Engineer: The target is 7,8-dihydroneopterin aldolase from an Acidobacteriota bacterium, and the binder is a nanobody. Residue numbers count straight along each sequence.
Target sequence: MDKIFLEGIRLGIKVGTTKEERSKPQPCRLDLTLVANLDQAGRTGELEGTVDYARVFKSVEKICLDETFTLLEEVAYQVCCQILENFEVKQVKLRIRKLQPFSDQLDSVGIEIKRKRRNVKK
Starting nanobody: DVQLVESGGGLVQPGGSLRLSCAYSGSFFSLFLMDWYRQAPGKERELVAGIQKGVFSDADSTNYADSVKGRFTISRDSAKNTVYLQMNSLKPEDTAVYYCNAIDMSGDKAYNYWGQGTQVTVSS

Predicted structure:
């Protein structure tokens, strides 16, 4: 299956189970894998035949910077849903890690989710 | 190593203004999160304002503590490796040592750095 990668996205996200964590952006790293058909862009060189990764990045940035979250799961779920709704993507995988610059014991905590576009008619 | 140097502190009357600067140096290509904190005598260090660089958006993302919204403005000049805190309508309760903090996440692990602080005193 053809894939597009956006790796090492750096974003400060207001996310955490405490009010202190939610009051300021936490350093996060996001990795996206998008499943899409790349045959047309490969044959023609036309941008319309692929998923515009700059637009995907901009969408992710807006979601993450405009809102406050309690859980990384909420961030990941909302990002994946928006990508599937707004882009020609069959499946999205998102790995998100909250980095721990003040911890001696732990570099990061994170989750990885996968979501597929529903292709069943109503 | 990264070094952060604050400047621009001083004594000012209530209602006055100051602009703090945080100059950063070191051999790395980008600081991701830059924050101003403050610590009054006998109190814990608290976040004042933060700024993060947008990559594909046209504007930096900023955040402020409720106590300073509308009075303080954080901004960045990447060409000078400097972050600013414009402080207007200063009040005696703004008296504190102000610290710059930076988080570098260019590698696999994030690191934080603190400046030495600059004193701001608001009194008549």
């Amino acid at each position: 299956m053809d894939k597009i990668f956006l790796e090492g996205i750096r974003l400060g996200i207001k996310v955490g189970t405490t009010k202190e964590e939610r009051s300021k952006p936490q350093p996060c790293r996001l990795d996206l894998t998008l499943v899409a058909n790349l045959d047309q862009a490969g044959r023609t060189g036309e941008l319309e035949g692929t998923v515009d990764y700059a637009r995907v990045f901009k969408s992710v940035e807006k979601i993450c910077l405009d809102e406050t979250f309690t859980l990384l799961e909420e961030v990941a779920y909302q990002v994946c849903c928006q990508i599937l709704e707004n882009f020609e993507v069959k499946q999205v995988k998102l790995r998100i890690r909250k980095l721990q610059p003040f911890s001696d014991q732990l570099d990061s905590v994170g989750i990885e989710i996968k979501r597929k576009r529903r292709n069943v008619k109503k | 190593d990264v070094q952060l140097v604050e400047s621009g502190g001083g004594l000012v009357q209530p209602g006055g203004s100051l602009r703090l600067s945080c100059a950063y140096s070191g051999s790395f290509f980008s600081l991701f999160l830059m924050d101003w904190y403050r610590q009054a005598p006998g109190k814990e260090r608290e976040l004042v304002a933060g700024i993060q660089k947008g990559v594909f958006s046209d504007a930096d993302s900023t955040n402020y503590a409720d106590s300073v919204k509308g009075r303080f403005t954080i901004s960045r000049d990447s060409a000078k490796n400097t972050v600013y805190l414009q402080m207007n309508s200063l009040k005696p309760e703004d008296t504190a040592v102000y610290y710059c903090n930076a988080i570098d996440m260019s590698g696999d692990k994030a690191y934080n750095y603190w400046g030495q602080g600059t004193q701001v005193t608001v009194s008549s």
Every statement about binding here comes from computation, as do the structures; nothing has been measured. The first variant carries one mutation in CDR3, aspartate 108 to glutamine. The aspartate only grazes the target's Arg29. What happens?

Analyst: No clear change in binding is predicted, so the starting design stays the running best. Gln108 brushes the target's Arg29, Arg97 and Leu99. It is polar but uncharged, and such light contacts probably add little.

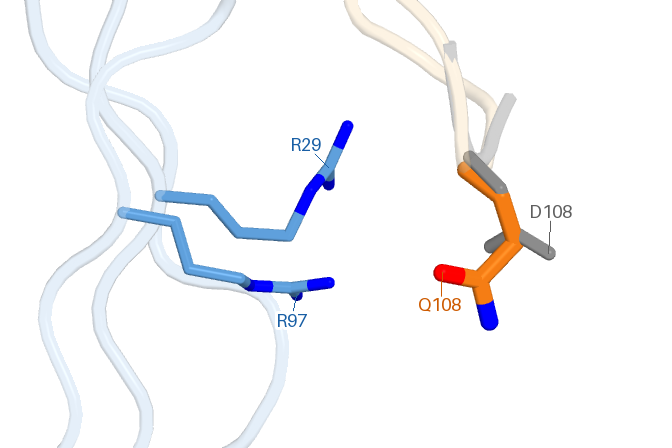
Aspartate 108 to glutamine, with the old side chain in gray, the new one in orange and the target's Arg29 and Arg97 in blue. These views use one predicted model apiece and draw its polar contacts as dashes; the description keeps to bonds found in a majority of the models.

Engineer: Next, two CDR3 mutations together: glycine 107 to methionine and tyrosine 111 to tryptophan. Gly107 gives a backbone hydrogen bond to the target's Arg29, and Tyr111 skims Pro101.

Analyst: Binding is predicted to stay about level, and neither mutation is kept. Met107 loses the bond to Arg29 and only skims Arg10, while Trp111 touches Pro101 as lightly as tyrosine did. Elsewhere, the binder's Phe56 loses its contact with Ala54. The larger side chains seem to find little new surface to cover.

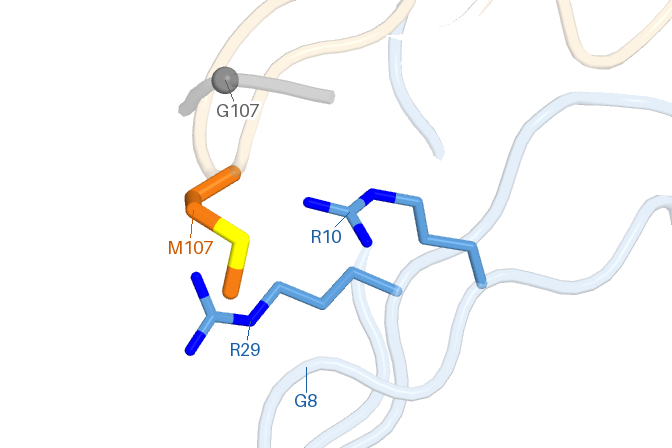
Glycine 107 to methionine, shown with the target's Gly8, Arg10 and Arg29.

Engineer: Another CDR3 pair: isoleucine 103 to valine and alanine 110 to threonine. Ile103 lies against the target's Pro27 and Pro101, and Ala110 against Leu99 and Pro101.

Analyst: This variant is predicted to improve binding, and both mutations carry forward. Val103 now only grazes Pro27. Thr110 sits against Pro27 and Leu99, and its backbone pairs with the backbones of Gln100 and Phe102. Nearby, Gly107 trades its backbone bond to Arg29 for one to Arg10, and Phe56 gains one to Glu61. The added hydrogen bonds may help, but the two mutations are never tested apart.

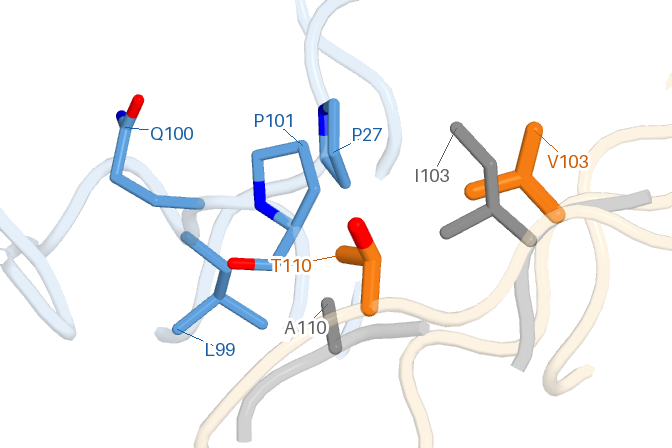
Isoleucine 103 to valine and alanine 110 to threonine, beside the target's Pro27, Leu99, Gln100 and Pro101.

Engineer: From that new running best, lysine 109 to arginine, also in CDR3. Lys109 forms a salt bridge with the target's Asp107, touches Pro101 and Phe102, and hydrogen-bonds to the backbone of Phe102 and Asp104.

Analyst: The prediction is essentially unchanged, so lysine stays. Arg109 keeps the salt bridge and both backbone bonds, adds one to the backbone of Leu106, and gives up Pro101. Both side chains are long and positive, which probably makes them interchangeable here.

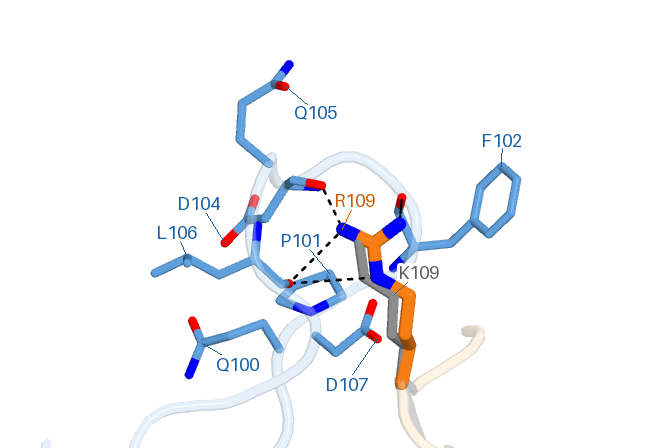
Lysine 109 to arginine, with target residues from Gln100 to Asp107 drawn around it.

Engineer: Now CDR1: leucine 33 to tyrosine with aspartate 35 to glycine. Leu33 nestles against the target's Gly12, Pro25 and Pro27, while Asp35 forms a salt bridge with Lys24.

Analyst: No clear difference is predicted, and the pair is dropped. Tyr33 retains only Pro25, and Gly35 has no side chain to reach Lys24. In partial exchange, the binder's Phe32 moves onto Gly12 and Pro27, and Ser61 bonds to the backbone of Leu65. Met105 loses contacts with Arg10 and Leu11. These gains and losses may roughly cancel.

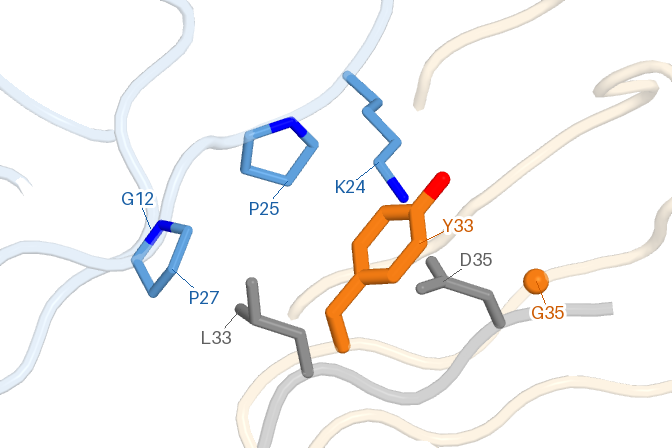
Leucine 33 to tyrosine and aspartate 35 to glycine, near the target's Gly12, Lys24, Pro25 and Pro27.

Engineer: Position 33 again, this time leucine to arginine, together with aspartate 108 to tyrosine in CDR3. Leu33 has the same three neighbors as before, and Asp108 now pairs with the target's Arg29.

Analyst: This variant is predicted to impair binding severely, and the running best stands. The model can't place the complex reliably, so there are no new contacts to read. A positive charge among glycine and prolines is one plausible problem, as is losing the negative charge facing Arg29; this pair alone can't separate them.

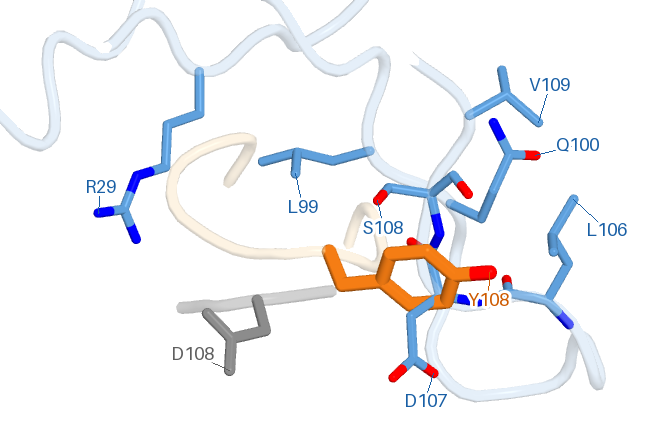
Aspartate 108 to tyrosine, with the variant laid onto the earlier design's pose near the target's Arg29, Leu99 and Gln100.

Engineer: Phenylalanine 32 to leucine, in CDR1. In the running best, Phe32 holds no lasting contact with the target.

Analyst: The mutation is expected to help, and Leu32 joins the running best. It settles against the target's Leu11 and Pro27, and Asp108 picks up a salt bridge with Arg97. There are costs: Leu33 lets go of Gly12 and Pro27, and Met105 loses its backbone bond to Arg10. A compact, nonpolar side chain probably suits this greasy patch better than a bulky ring.

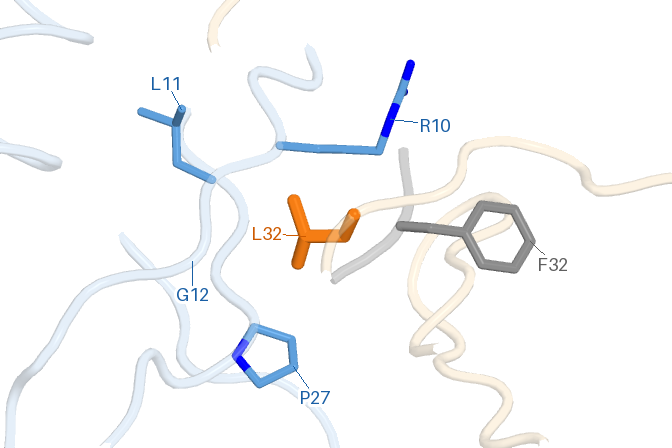
Phenylalanine 32 to leucine, with the target's Arg10, Leu11, Gly12 and Pro27.

Engineer: Two mutations toward polar side chains: leucine 32 to histidine in CDR1 and phenylalanine 56 to glutamine in CDR2. Leu32 covers Leu11 and Pro27. Phe56 lies on the target's Ala54, Phe57 and Lys58, with a backbone bond to Glu61.

Analyst: Binding is predicted to weaken, so both are rejected. His32 makes no lasting contact. Gln56 keeps its backbone bond, Phe57 and Lys58, but loses Ala54. Asp108 also loses Arg97, although Met105 recovers contacts with Arg10 and Leu11. Polar groups are likely a poor match for these nonpolar surfaces, though the blame can't be divided.

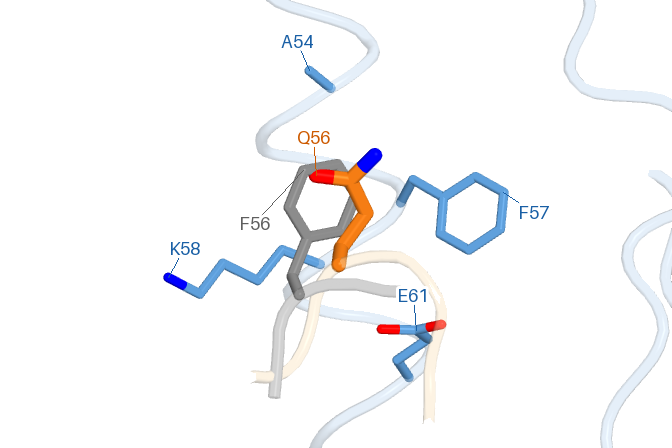
Phenylalanine 56 to glutamine, against the target's Ala54, Phe57, Lys58 and Glu61.

Engineer: Staying in CDR2: valine 55 to lysine plus phenylalanine 56 to methionine. Val55 leans on the target's Phe57 and has its own backbone bond to Glu61; Phe56 has the contacts just described.

Analyst: The predicted binding barely moves, and the running best is unchanged. Lys55 leaves Phe57 but keeps its backbone bond. Met56 holds Phe57, Lys58 and the bond to Glu61, losing only Ala54. Methionine is also large and nonpolar, which may be why the pair is tolerated.

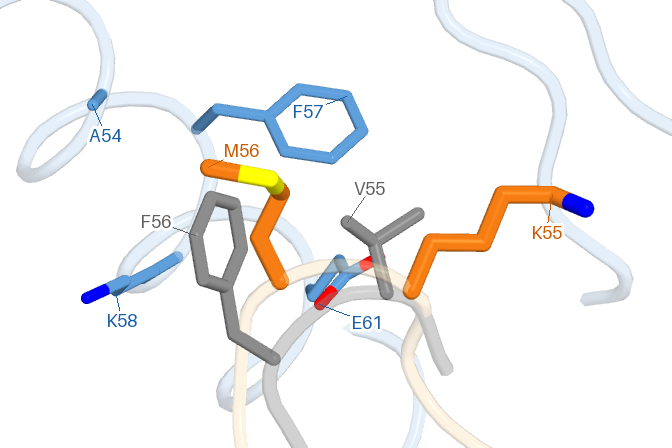
Valine 55 to lysine and phenylalanine 56 to methionine, facing the target's Ala54, Phe57, Lys58 and Glu61.

Engineer: Leucine 33 to lysine, alone. In the current running best, Leu33 rests on the target's Pro25.

Analyst: The predicted loss is large, and leucine remains. Again the model gives no trustworthy placement, so no new contacts can be described. A charged side chain is probably unwelcome in this nonpolar spot. That also fits the earlier arginine variant, while uncharged tyrosine was tolerated alongside its partner mutation.

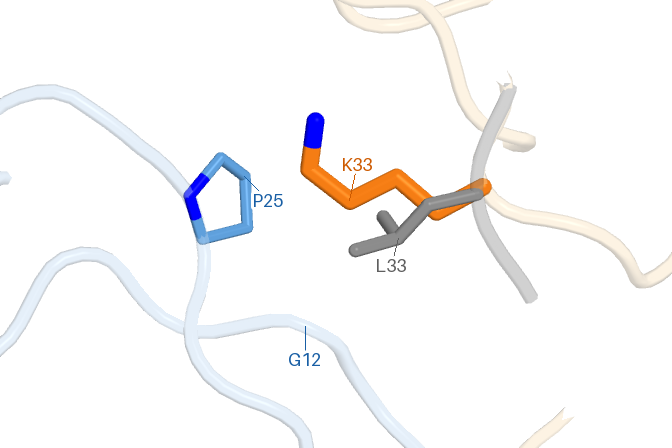
Leucine 33 to lysine, with the variant laid onto the earlier design's pose by the target's Gly12 and Pro25.

Engineer: Two more in CDR1: serine 30 to aspartate and leucine 32 to tyrosine. Ser30 just reaches the target's Arg10, and Leu32 still covers Leu11 and Pro27.

Analyst: Together they are predicted to impair binding, and neither is kept. Asp30 and Tyr32 both end up without lasting contacts. Leu33 regains Gly12 and Pro27, and Asp35 regains Lys24, but Asp108 loses Arg97. Losing the leucine's nonpolar contact is a likely factor, though the mutations aren't separated.

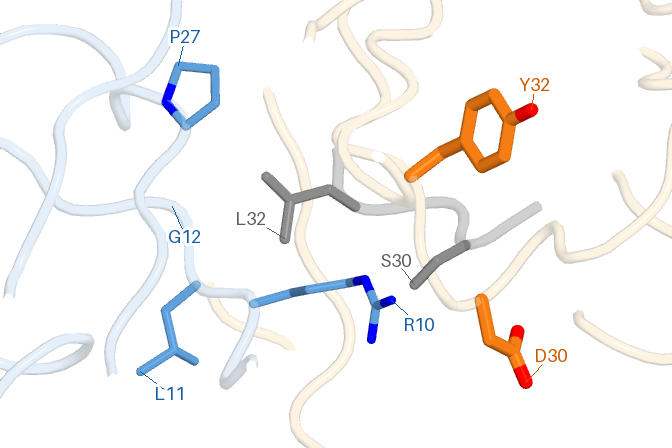
Serine 30 to aspartate and leucine 32 to tyrosine, around the target's Arg10, Leu11, Gly12 and Pro27.

Engineer: Phenylalanine 56 to glycine, on its own. The ring still sits on Ala54, Phe57 and Lys58, and the backbone still bonds to Glu61.

Analyst: This mutation is predicted to hurt binding badly, and phenylalanine stays. Gly56 has no lasting contact, and even the backbone bond disappears. Val55 gains a contact with Glu61, evidently too little to compensate. Removing a large nonpolar side chain probably leaves this helical surface uncovered.

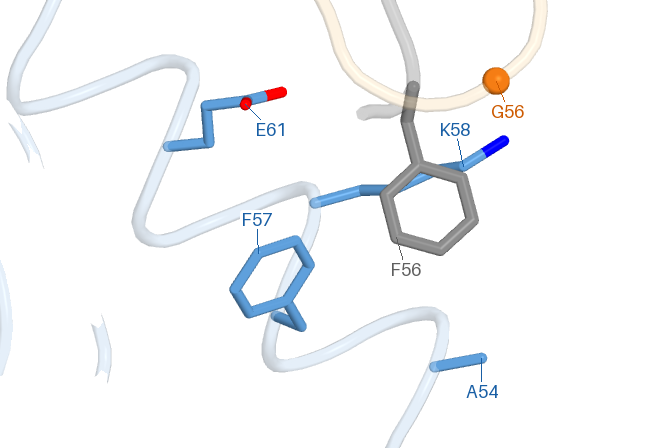
Phenylalanine 56 to glycine, beside the target's Ala54, Phe57, Lys58 and Glu61.

Engineer: Serine 30 to glutamate, by itself. Ser30 has only its faint touch on Arg10.

Analyst: No clear change is predicted, so serine remains, even though Glu30 forms a salt bridge with the target's Arg10. The benefit of pairing the charges may be offset by the cost of pulling them away from water.

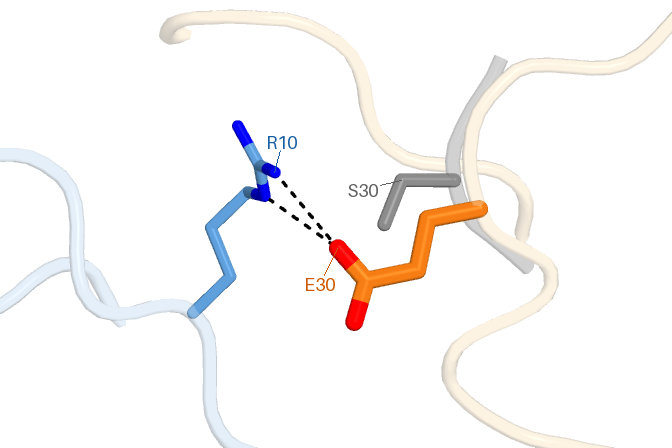
Serine 30 to glutamate, with the target's Arg10.

Engineer: Glycine 54 to arginine, in CDR2. Gly54 makes only slight contact with the target's Glu61 and Leu65.

Analyst: Binding is predicted to improve, and Arg54 enters the running best. It lies along Glu61 and Leu65 and forms a salt bridge with Asp66. A long, positive side chain probably suits this acidic stretch of helix.

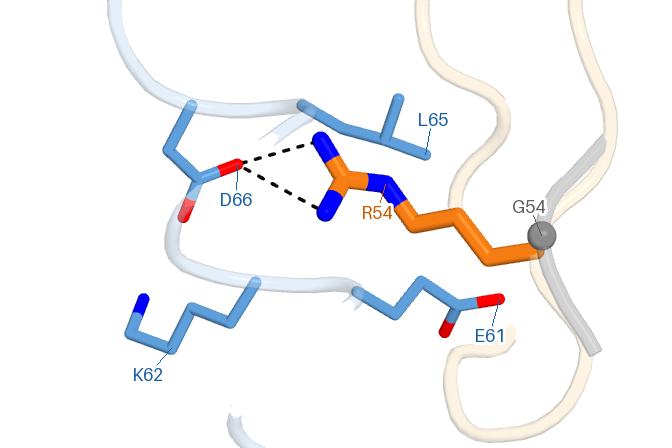
Glycine 54 to arginine, near the target's Glu61, Lys62, Leu65 and Asp66.

Engineer: Methionine 105 to isoleucine, in CDR3. Met105 sits against the target's Arg10 and Leu99.

Analyst: The two are predicted to perform about equally, and methionine is retained. Ile105 keeps both contacts. Lys109 gains a salt bridge with Asp107, while Phe56 loses its backbone bond to Glu61. One nonpolar side chain appears to stand in for the other.

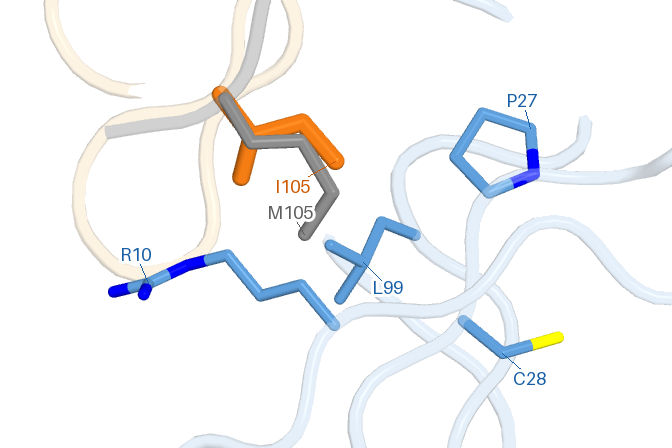
Methionine 105 to isoleucine, among the target's Arg10, Pro27, Cys28 and Leu99.

Engineer: Arginine 54 to phenylalanine, which swaps the charge for an aromatic ring. Arg54 has Glu61, Leu65 and the salt bridge with Asp66.

Analyst: This is expected to hurt, so arginine stays. Phe54 still covers Glu61 and Leu65 but can't pair with Asp66, and Asn63 loses Pro25. The missing charge is a likely reason, since much of the other contact survives.

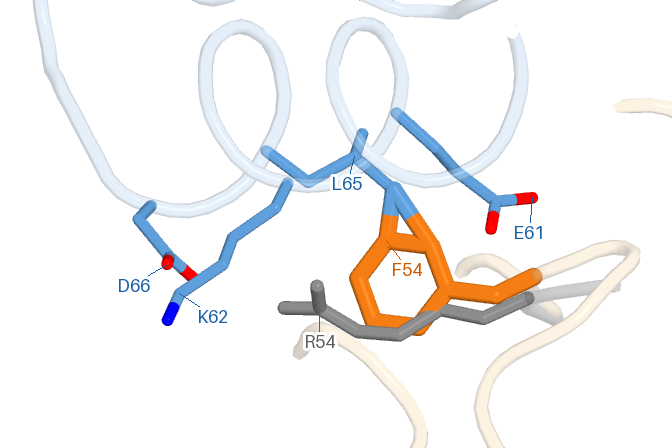
Arginine 54 to phenylalanine, with the target's Glu61, Lys62, Leu65 and Asp66.

Engineer: Aspartate 108 to glycine. Asp108 now has salt bridges with both Arg29 and Arg97.

Analyst: Surprisingly, predicted binding is about the same, and aspartate is kept. Gly108 merely skims Leu99, Gln100 and Asp107, while Met105 gains contact with Arg29. The contacts don't fully explain why losing two salt bridges costs so little.

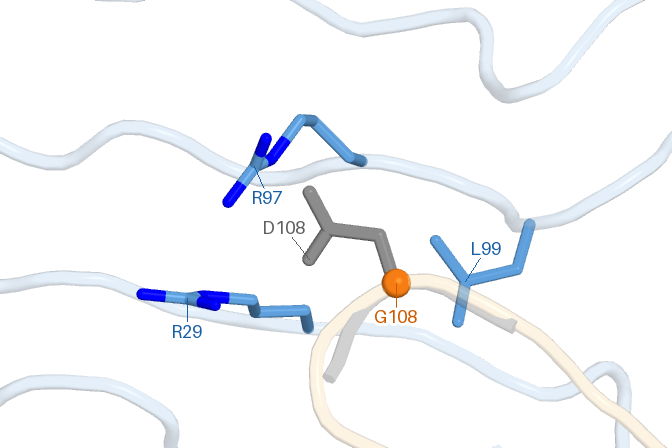
Aspartate 108 to glycine, beside the target's Arg29, Arg97 and Leu99.

Engineer: Which design finishes as the overall best?

Analyst: The one carrying Leu32, Arg54, Val103 and Thr110, which is predicted to bind far better than the start.
Final nanobody: DVQLVESGGGLVQPGGSLRLSCAYSGSFFSLLLMDWYRQAPGKERELVAGIQKRVFSDADSTNYADSVKGRFTISRDSAKNTVYLQMNSLKPEDTAVYYCNAVDMSGDKTYNYWGQGTQVTVSS

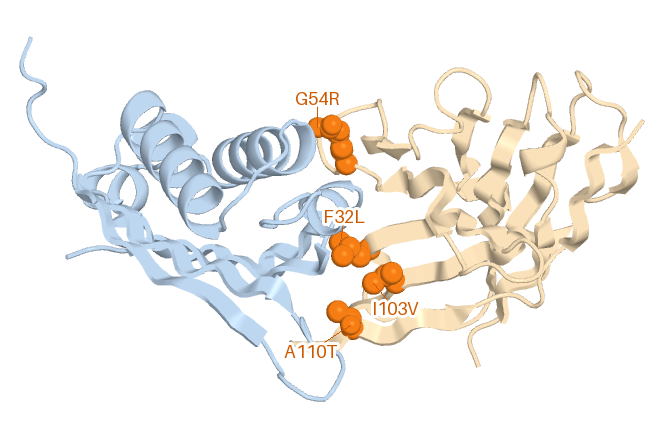
The whole final complex, with the target in pale blue, the binder in pale orange and the side chains that differ from the start as orange spheres.

Engineer: So what does this target want from a binder?

Analyst: The predictions favor nonpolar side chains at the core. Position 56 needs a large one over Ala54, Phe57 and Lys58: glycine is very costly, while methionine passes alongside Lys55. Position 32 favors leucine against Leu11 and Pro27 over phenylalanine; histidine and tyrosine appear only in losing pairs. Position 33, by Pro25, should avoid positive charge: lysine alone is severely damaging.

Charge pays at position 54, where arginine can reach Asp66 and outperforms both glycine and phenylalanine. It isn't a general recipe, though: Glu30 gains a salt bridge without a predicted benefit, and position 108 tolerates glutamine or glycine.

In CDR3, Val103 and Thr110 are favored as a pair, with their separate shares unknown. Position 105 accepts methionine or isoleucine, and position 109 accepts lysine or arginine. Overall, the predictions favor keeping the nonpolar contacts covered first, then adding charge where an opposite partner is within reach.